# Shaping a minibinder against a GreA/GreB C-terminal domain

The target is a Flavobacteriales protein containing a transcription elongation factor GreA/GreB C-terminal domain: MKNLKPIILLSEYQELRDLIKRNPNESKQLSEELDRAIVIKEEELNKKIIRVGSEVEFEVVKTKTKMKIQLVLPEESNLKAQKVSIFAPLGTALIGFSENDEVEWDMPGGKMLLKILKVSNEHLEI

The starting design is a 94-residue minibinder: GREREREREEEREREEERAMFSGGDFDEETLEFLRQRVLKLLLEAHPDQARYIRRHARRLAAFYMFLAILMNKNQPKKEVNVENVLANAKELFQ

Structure prediction before any mutation:
Amino acid sequence: MKNLKPIILLSEYQELRDLIKRNPNESKQLSEELDRAIVIKEEELNKKIIRVGSEVEFEVVKTKTKMKIQLVLPEESNLKAQKVSIFAPLGTALIGFSENDEVEWDMPGGKMLLKILKVSNEHLEI
Amino acid sequence: GREREREREEEREREEERAMFSGGDFDEETLEFLRQRVLKLLLEAHPDQARYIRRHARRLAAFYMFLAILMNKNQPKKEVNVENVLANAKELFQ
Repeated sequence: MKNLKPIILLSEYQELRDLIKRNPNESKQLSEELDRAIVIKEEELNKKIIRVGSEVEFEVVKTKTKMKIQLVLPEESNLKAQKVSIFAPLGTALIGFSENDEVEWDMPGGKMLLKILKVSNEHLEI
Repeated sequence: GREREREREEEREREEERAMFSGGDFDEETLEFLRQRVLKLLLEAHPDQARYIRRHARRLAAFYMFLAILMNKNQPKKEVNVENVLANAKELFQ
């Protein structure tokens, strides 16, 4: 079974840790994910890595259902606008992964596989 | 023990739900209605898994509600209603 680790830019890793510290009751899953993350420098950053602000298109592998979301900070969450908080399980599962990765959730009742189809980061300054 | 583990599991579930639905997109009454309807649809689609579905009902319903709200087939982003959410949920259960 594949067990990919999220890849996170050092400066953003630090910002996320600060955010977790301020929101301990909503960020346990994100904290656990960051504990296993590979932290990189800006010169190592690939433009297809999912970060805060990224626009992500993915599909549910089982049903081929496609969805598009933007990964956002918690205060910007808006499901009707497809803006998903990094604290939400979907956001935590996606952060730090890349185009063509398959991401899985270990749900109590089974696994849901998501295939990342497209990551758009051109609107981000770096 | 078992009581502490059960309490930790329940707290994690509440944390997940707060994180999923914190944007205020639907009021609590609508969320409860959607939860019950999604659970009903899930049980109808998978009657052979009823015991397992009921054991994980709250999390399963919440996850499928969340995904169904995010689906945007042929609707503007801001026109998400109960009927469309339920139709989307049925598609996910195939």

The site combines hydrophobic target residues, including Met67, Leu79, Pro89, Trp105 and Met107, with polar ones such as Gln29 and Lys80. The binder's third helix covers much of it, flanked by the first helix and the loop that follows that helix.

All structures and binding outcomes here are computed predictions, not measurements. Each variant is compared with the incumbent, the best design so far, and mutations use binder numbering.

## The loop and its neighboring helices

What does D25Y/L92I do, changing the loop and the fourth helix?

Result: It ranks far worse. Binder Asp25 packs on target Asn78, Leu79 and Lys80 and hydrogen-bonds to the backbone there, whereas tyrosine only rests on Lys80. Binder Ile92 trades packing on target Thr65 for a backbone hydrogen bond to Lys62. The pose shifts, and neither mutation can be blamed alone.

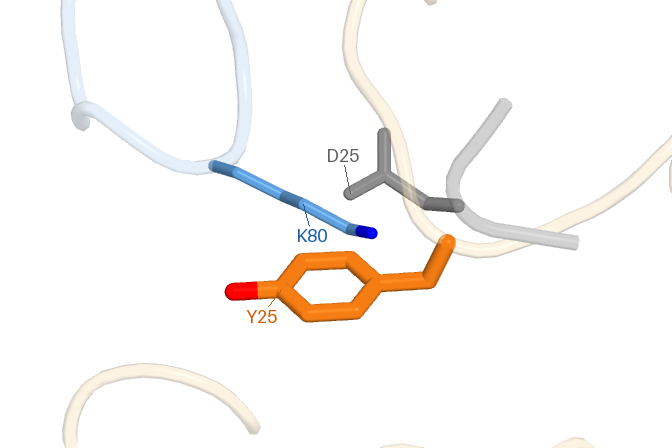
D25Y near target Lys80, with the old binder laid onto the new pose, the old side chain gray, the new one orange and target residues blue. Dashes in these pictures mark polar contacts in a single prediction; the text goes by what most predictions agree on, which may be fewer bonds.

How does E16P/L67V fare, in the first and third helices?

Result: The variant ranks worse. Binder Pro16 meets target Glu26 in a shifted pose, giving up the glutamate's hydrogen bond to Gln29 and packing on Pro89. Binder Val67 keeps target Met67 but loses Met112. Proline may disturb the helix, and valine may be too short.

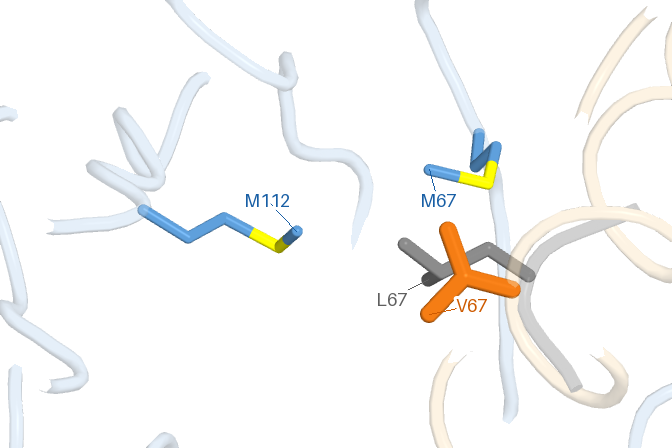
L67V with target Met67 and Met112.

What about M20P/L70F, in the same helices?

Result: This pair ranks far worse, with no reliable pose. In the incumbent, binder Met20 lies on target Pro89, and binder Leu70 on target Ile69, Leu79, Gln82 and Val84. A distorted helix or an oversized ring could each be responsible.

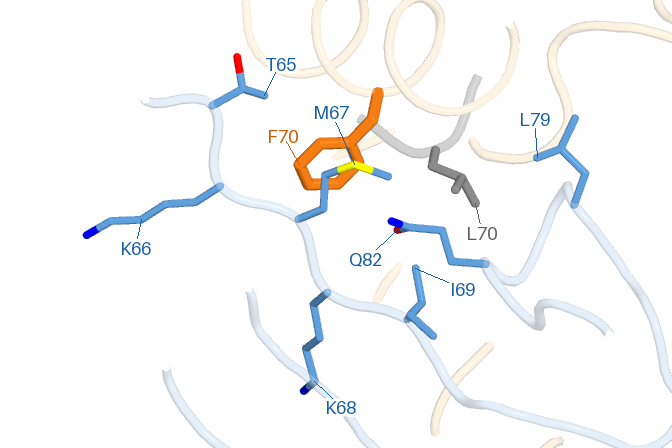
L70F with target residues including Met67, Ile69, Leu79 and Gln82.

## The patch around target Trp105

How does the third helix respond to F63D?

Result: It ranks worse. Binder Phe63 packs against target Pro89, Trp105 and Met107. Aspartate loses Met107, the pose moves, and binder Glu16 leaves its partners. A short, charged side chain probably suits this hydrophobic patch poorly.

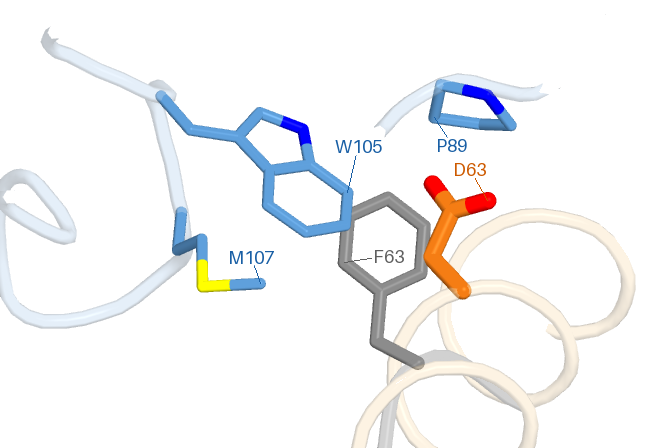
F63D with target Pro89, Trp105 and Met107.

And F63Y, at the same position?

Result: This variant ranks better and becomes the incumbent. Tyrosine keeps the phenylalanine's partners and adds target Pro108, suggesting that a ring with a little more reach fits well. Binder Tyr52 now hydrogen-bonds to the Pro108 backbone. The loop also resettles: binder Ser22 and Gly23 form backbone hydrogen bonds with target Leu79 and Lys80, while binder Asp25 releases Asn78 and Leu79.

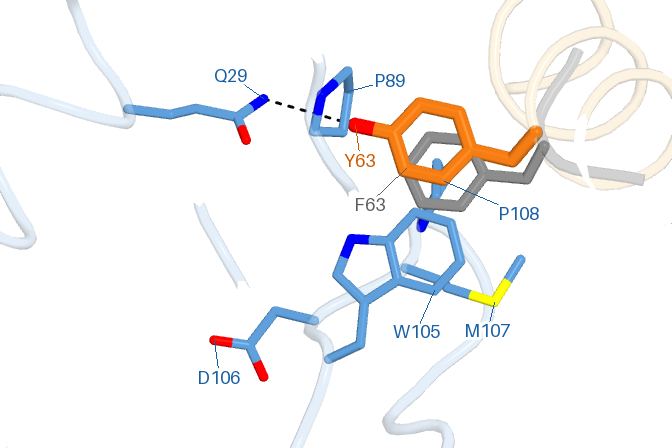
F63Y with target residues including Pro89, Trp105, Met107 and Pro108.

## Around target Leu79

What follows from D25F/I69S, in the loop and third helix?

Result: The pair ranks worse. Binder Phe25 still touches target Lys80, and binder Ser69 still touches target Leu79, but binder Lys73 loses both. A small polar serine may cover Leu79 less well than isoleucine, though its effect is not isolated.

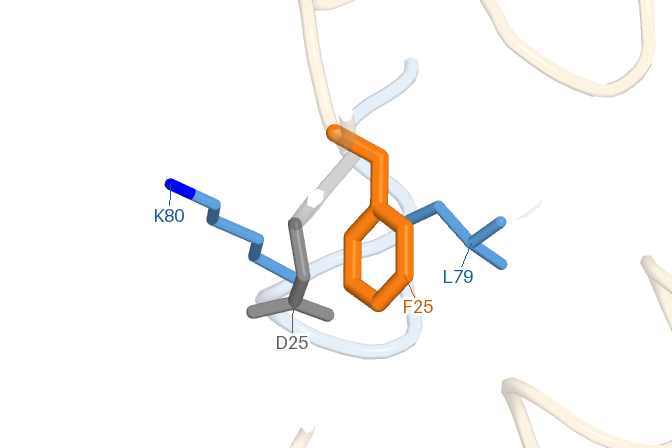
D25F with target Leu79 and Lys80.

Where does I69Y/L70I land, changing neighbors in the third helix?

Result: It too ranks worse. Binder Tyr69 stays on target Leu79. Binder Ile70 retains target Met67 and Ile69 but, unlike leucine, misses Leu79, as binder Lys73 now does. Side-chain shape may matter here as much as hydrophobicity.

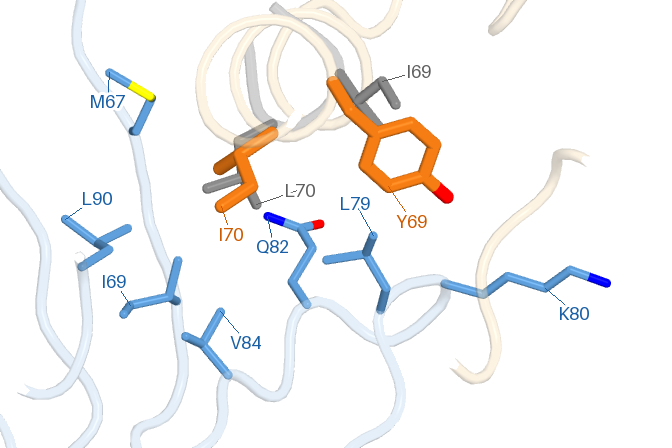
I69Y/L70I with target residues including Met67, Ile69 and Leu79.

## The rim of the site

What happens with E16Y in the first helix?

Result: The design ranks far worse. Tyrosine keeps target Pro89 but exchanges the hydrogen bond to Gln29 for one to the Phe87 backbone. Binder Ala19 comes away from target Phe87 and Ala88. Since the proline variant also loses Gln29, glutamate plausibly helps position this helix.

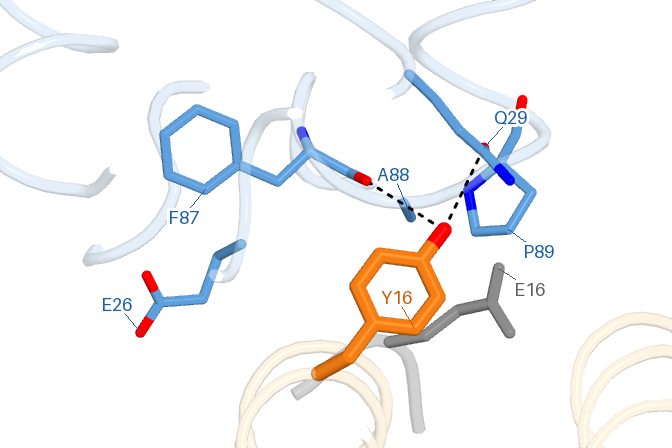
E16Y with target residues including Gln29, Phe87 and Pro89.

How does R59Y fare in the third helix?

Result: It ranks far worse, and no dependable pose emerges. Binder Arg59 packs on target Pro108. Its flexible chain may fit where a rigid ring cannot, but the contacts do not settle the cause.

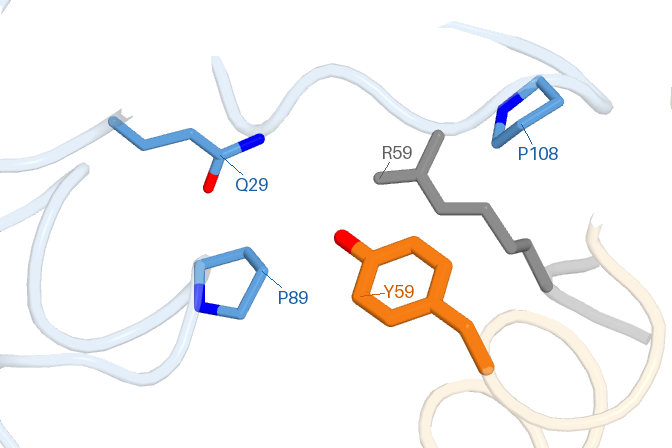
R59Y with target Gln29, Pro89 and Pro108.

What comes of A19W/L67I, in the first and third helices?

Result: The combination ranks far worse. Binder Trp19 keeps target Phe87, drops Ala88, and reaches Glu26, Pro74 and Ser77. Binder Ile67 holds target Trp105 but loses the leucine's contacts with Met67 and Met112. Binder Tyr52 and Arg59 also lose contacts around target Pro108, so the added reach may come at the expense of central packing.

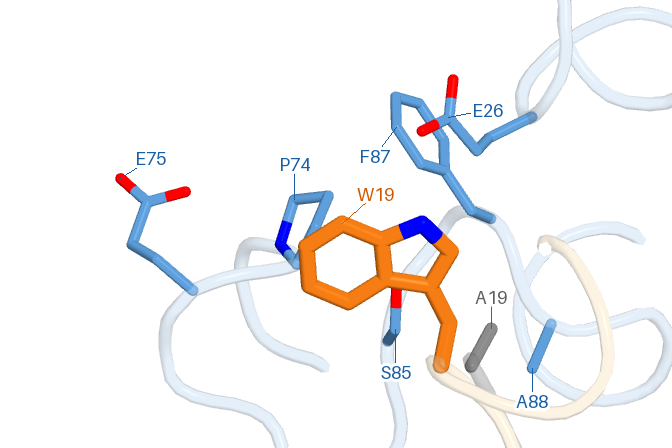
A19W with target residues including Glu26, Pro74, Phe87 and Ala88.

What about D25Y/Q94Y, in the loop and at the binder's tail?

Result: This variant ranks far worse. Binder Tyr25 remains on target Lys80, and binder Tyr94 makes a backbone hydrogen bond to target Lys62, which the glutamine only grazes. Binder Tyr52 and Arg59 again lose contacts around target Pro108, although Gln49 and Tyr64 of the binder move in. The local changes do not explain so large a drop.

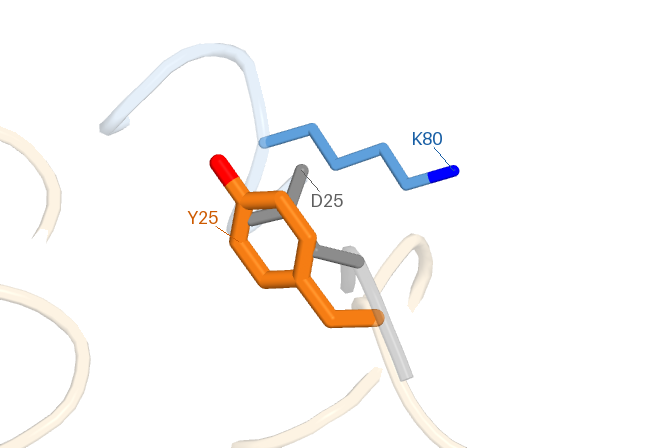
D25Y with target Lys80.

How does the loop take G23Y?

Result: It ranks about the same, and the incumbent stays. Binder Tyr23 finds no lasting contact, and the backbone hydrogen bonds from binder positions 22 and 23 disappear. Binder Asp25 resumes hydrogen bonding with target Leu79 and Lys80, which may compensate.

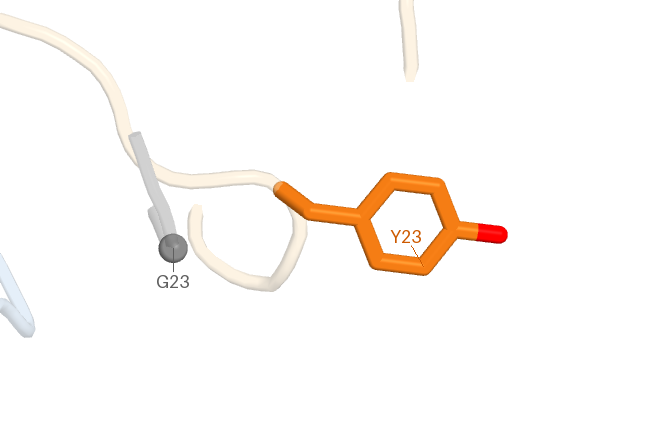
G23Y with the old binder laid onto the new pose and no target residue close enough to draw.

## From target Pro108 to Met67, and the adjoining loop

What does Y52F/N74Q do, toward opposite ends of the third helix?

Result: The pair ranks better and is carried forward. Binder Phe52 keeps packing on target Pro108 and Gly109 without the tyrosine's hydrogen bond. Binder Gln74 stays on target Met67 and packs on Lys68, replacing the asparagine's hydrogen bond to that backbone. Packing may matter more than these bonds, but neither mutation can take the credit alone.

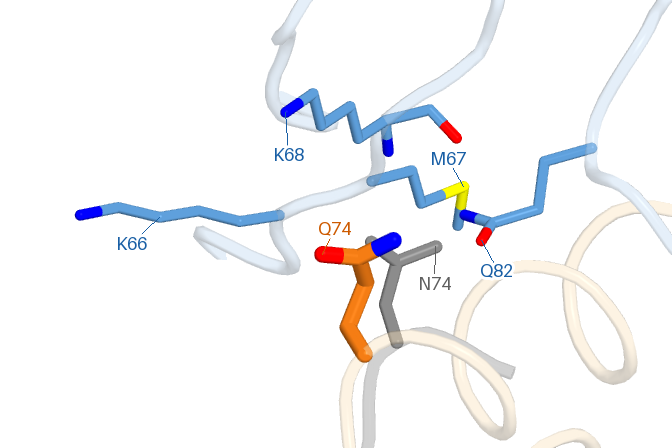
N74Q with target Lys66, Met67, Lys68 and Gln82.

How does F66L/M71K fare within that helix?

Result: It ranks far worse. Binder Leu66 keeps target Leu79 and Leu90 but loses Val84. Binder Lys71 keeps target Thr65 but loses Met67. Both mutations reduce hydrophobic coverage, a likely shared cause.

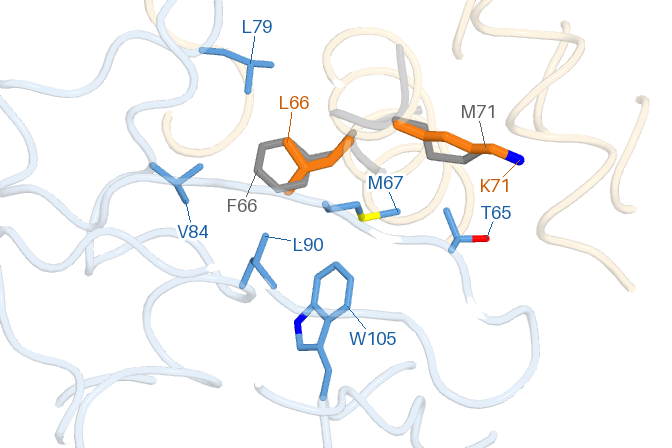
F66L/M71K with target residues including Thr65, Met67, Leu79, Val84 and Leu90.

What happens with L67R?

Result: The variant ranks far worse and has no convincing pose. Binder Leu67 sits among target Met67, Trp105 and Met112, where a charge is probably costly to bury. The valine and isoleucine variants also lose contacts here, hinting that leucine's shape matters too.

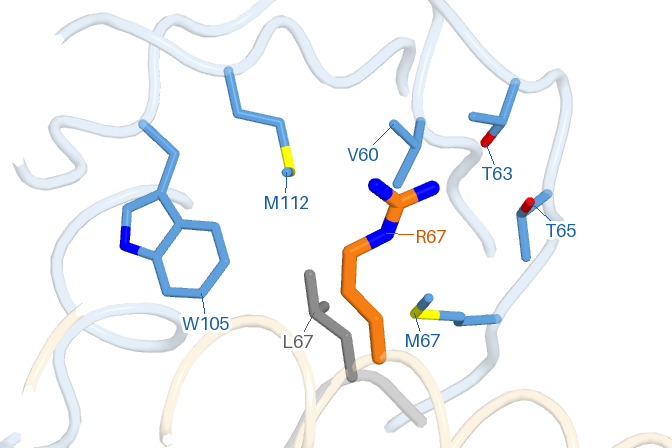
L67R laid onto the earlier design's pose, with target residues including Met67, Trp105 and Met112.

What does D25W do in the loop?

Result: It ranks far worse. Tryptophan adds target Leu79 to the Lys80 contact, but binder Phe21 loses Leu79 and binder Lys73 stops packing on Lys80. Every variant with a ring at position 25 ranks lower, and this one isolates the change. Bulk may displace neighbors, or aspartate's charge may suit the nearby lysine.

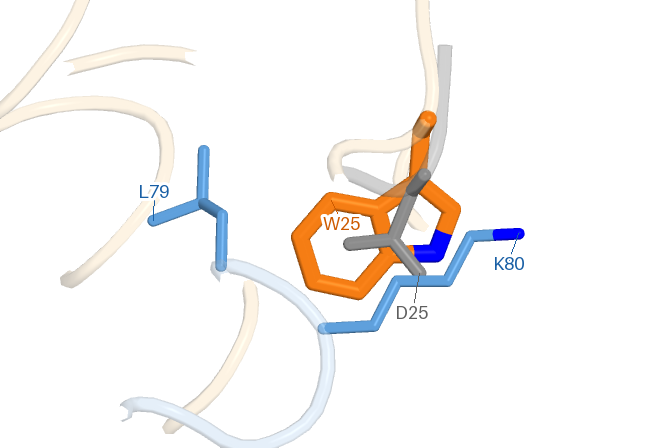
D25W with target Leu79 and Lys80.

And L92K, in the fourth helix?

Result: This ranks far worse, leaving the pose uncertain. Binder Leu92 only brushes target Thr63, Thr65 and Met67, so its contacts hardly explain the outcome. It may support the binder's own fold.

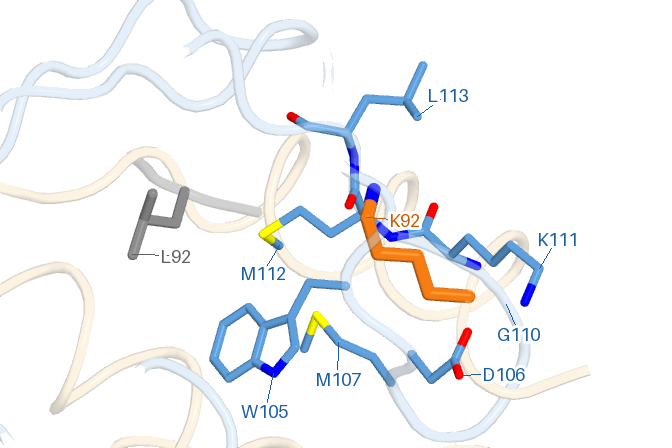
L92K laid onto the earlier design's pose, with target residues including Trp105, Met107 and Met112.

## The whole interface

The best design carries Y52F/F63Y/N74Q and ranks far better than the start, with a confidently predicted interface: GREREREREEEREREEERAMFSGGDFDEETLEFLRQRVLKLLLEAHPDQARFIRRHARRLAAYYMFLAILMNKQQPKKEVNVENVLANAKELFQ

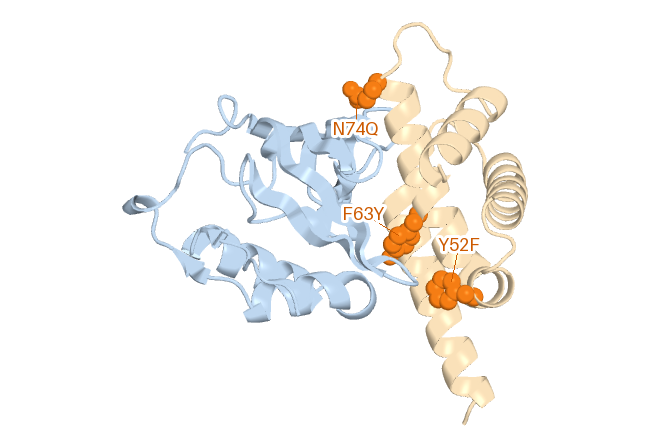
The final complex, with the target pale blue, the binder pale orange and side chains that differ from the start as orange spheres.

The predictions favor a hydrophobic face on the binder's third helix. Its clearest preference is tyrosine at position 63, spanning target Pro89, Trp105, Met107 and Pro108. Binder Leu67 fits against target Met67, Trp105 and Met112. Binder Phe66, Ile69 and Leu70 cover target Leu79, and binder Met71 covers target Met67, though these positions are only tested in pairs. Binder Phe52 and Gln74 are favored together at the ends of this face.

At the rim, the predictions favor binder Glu16 hydrogen-bonding to target Gln29, binder Arg59 against target Pro108, and a small Asp25 in a loop that bonds to the backbone of target Leu79 and Lys80. They disfavor charges at binder positions 63, 67 and 92, rings at 16, 25 and 59, and, less certainly, proline in the first helix.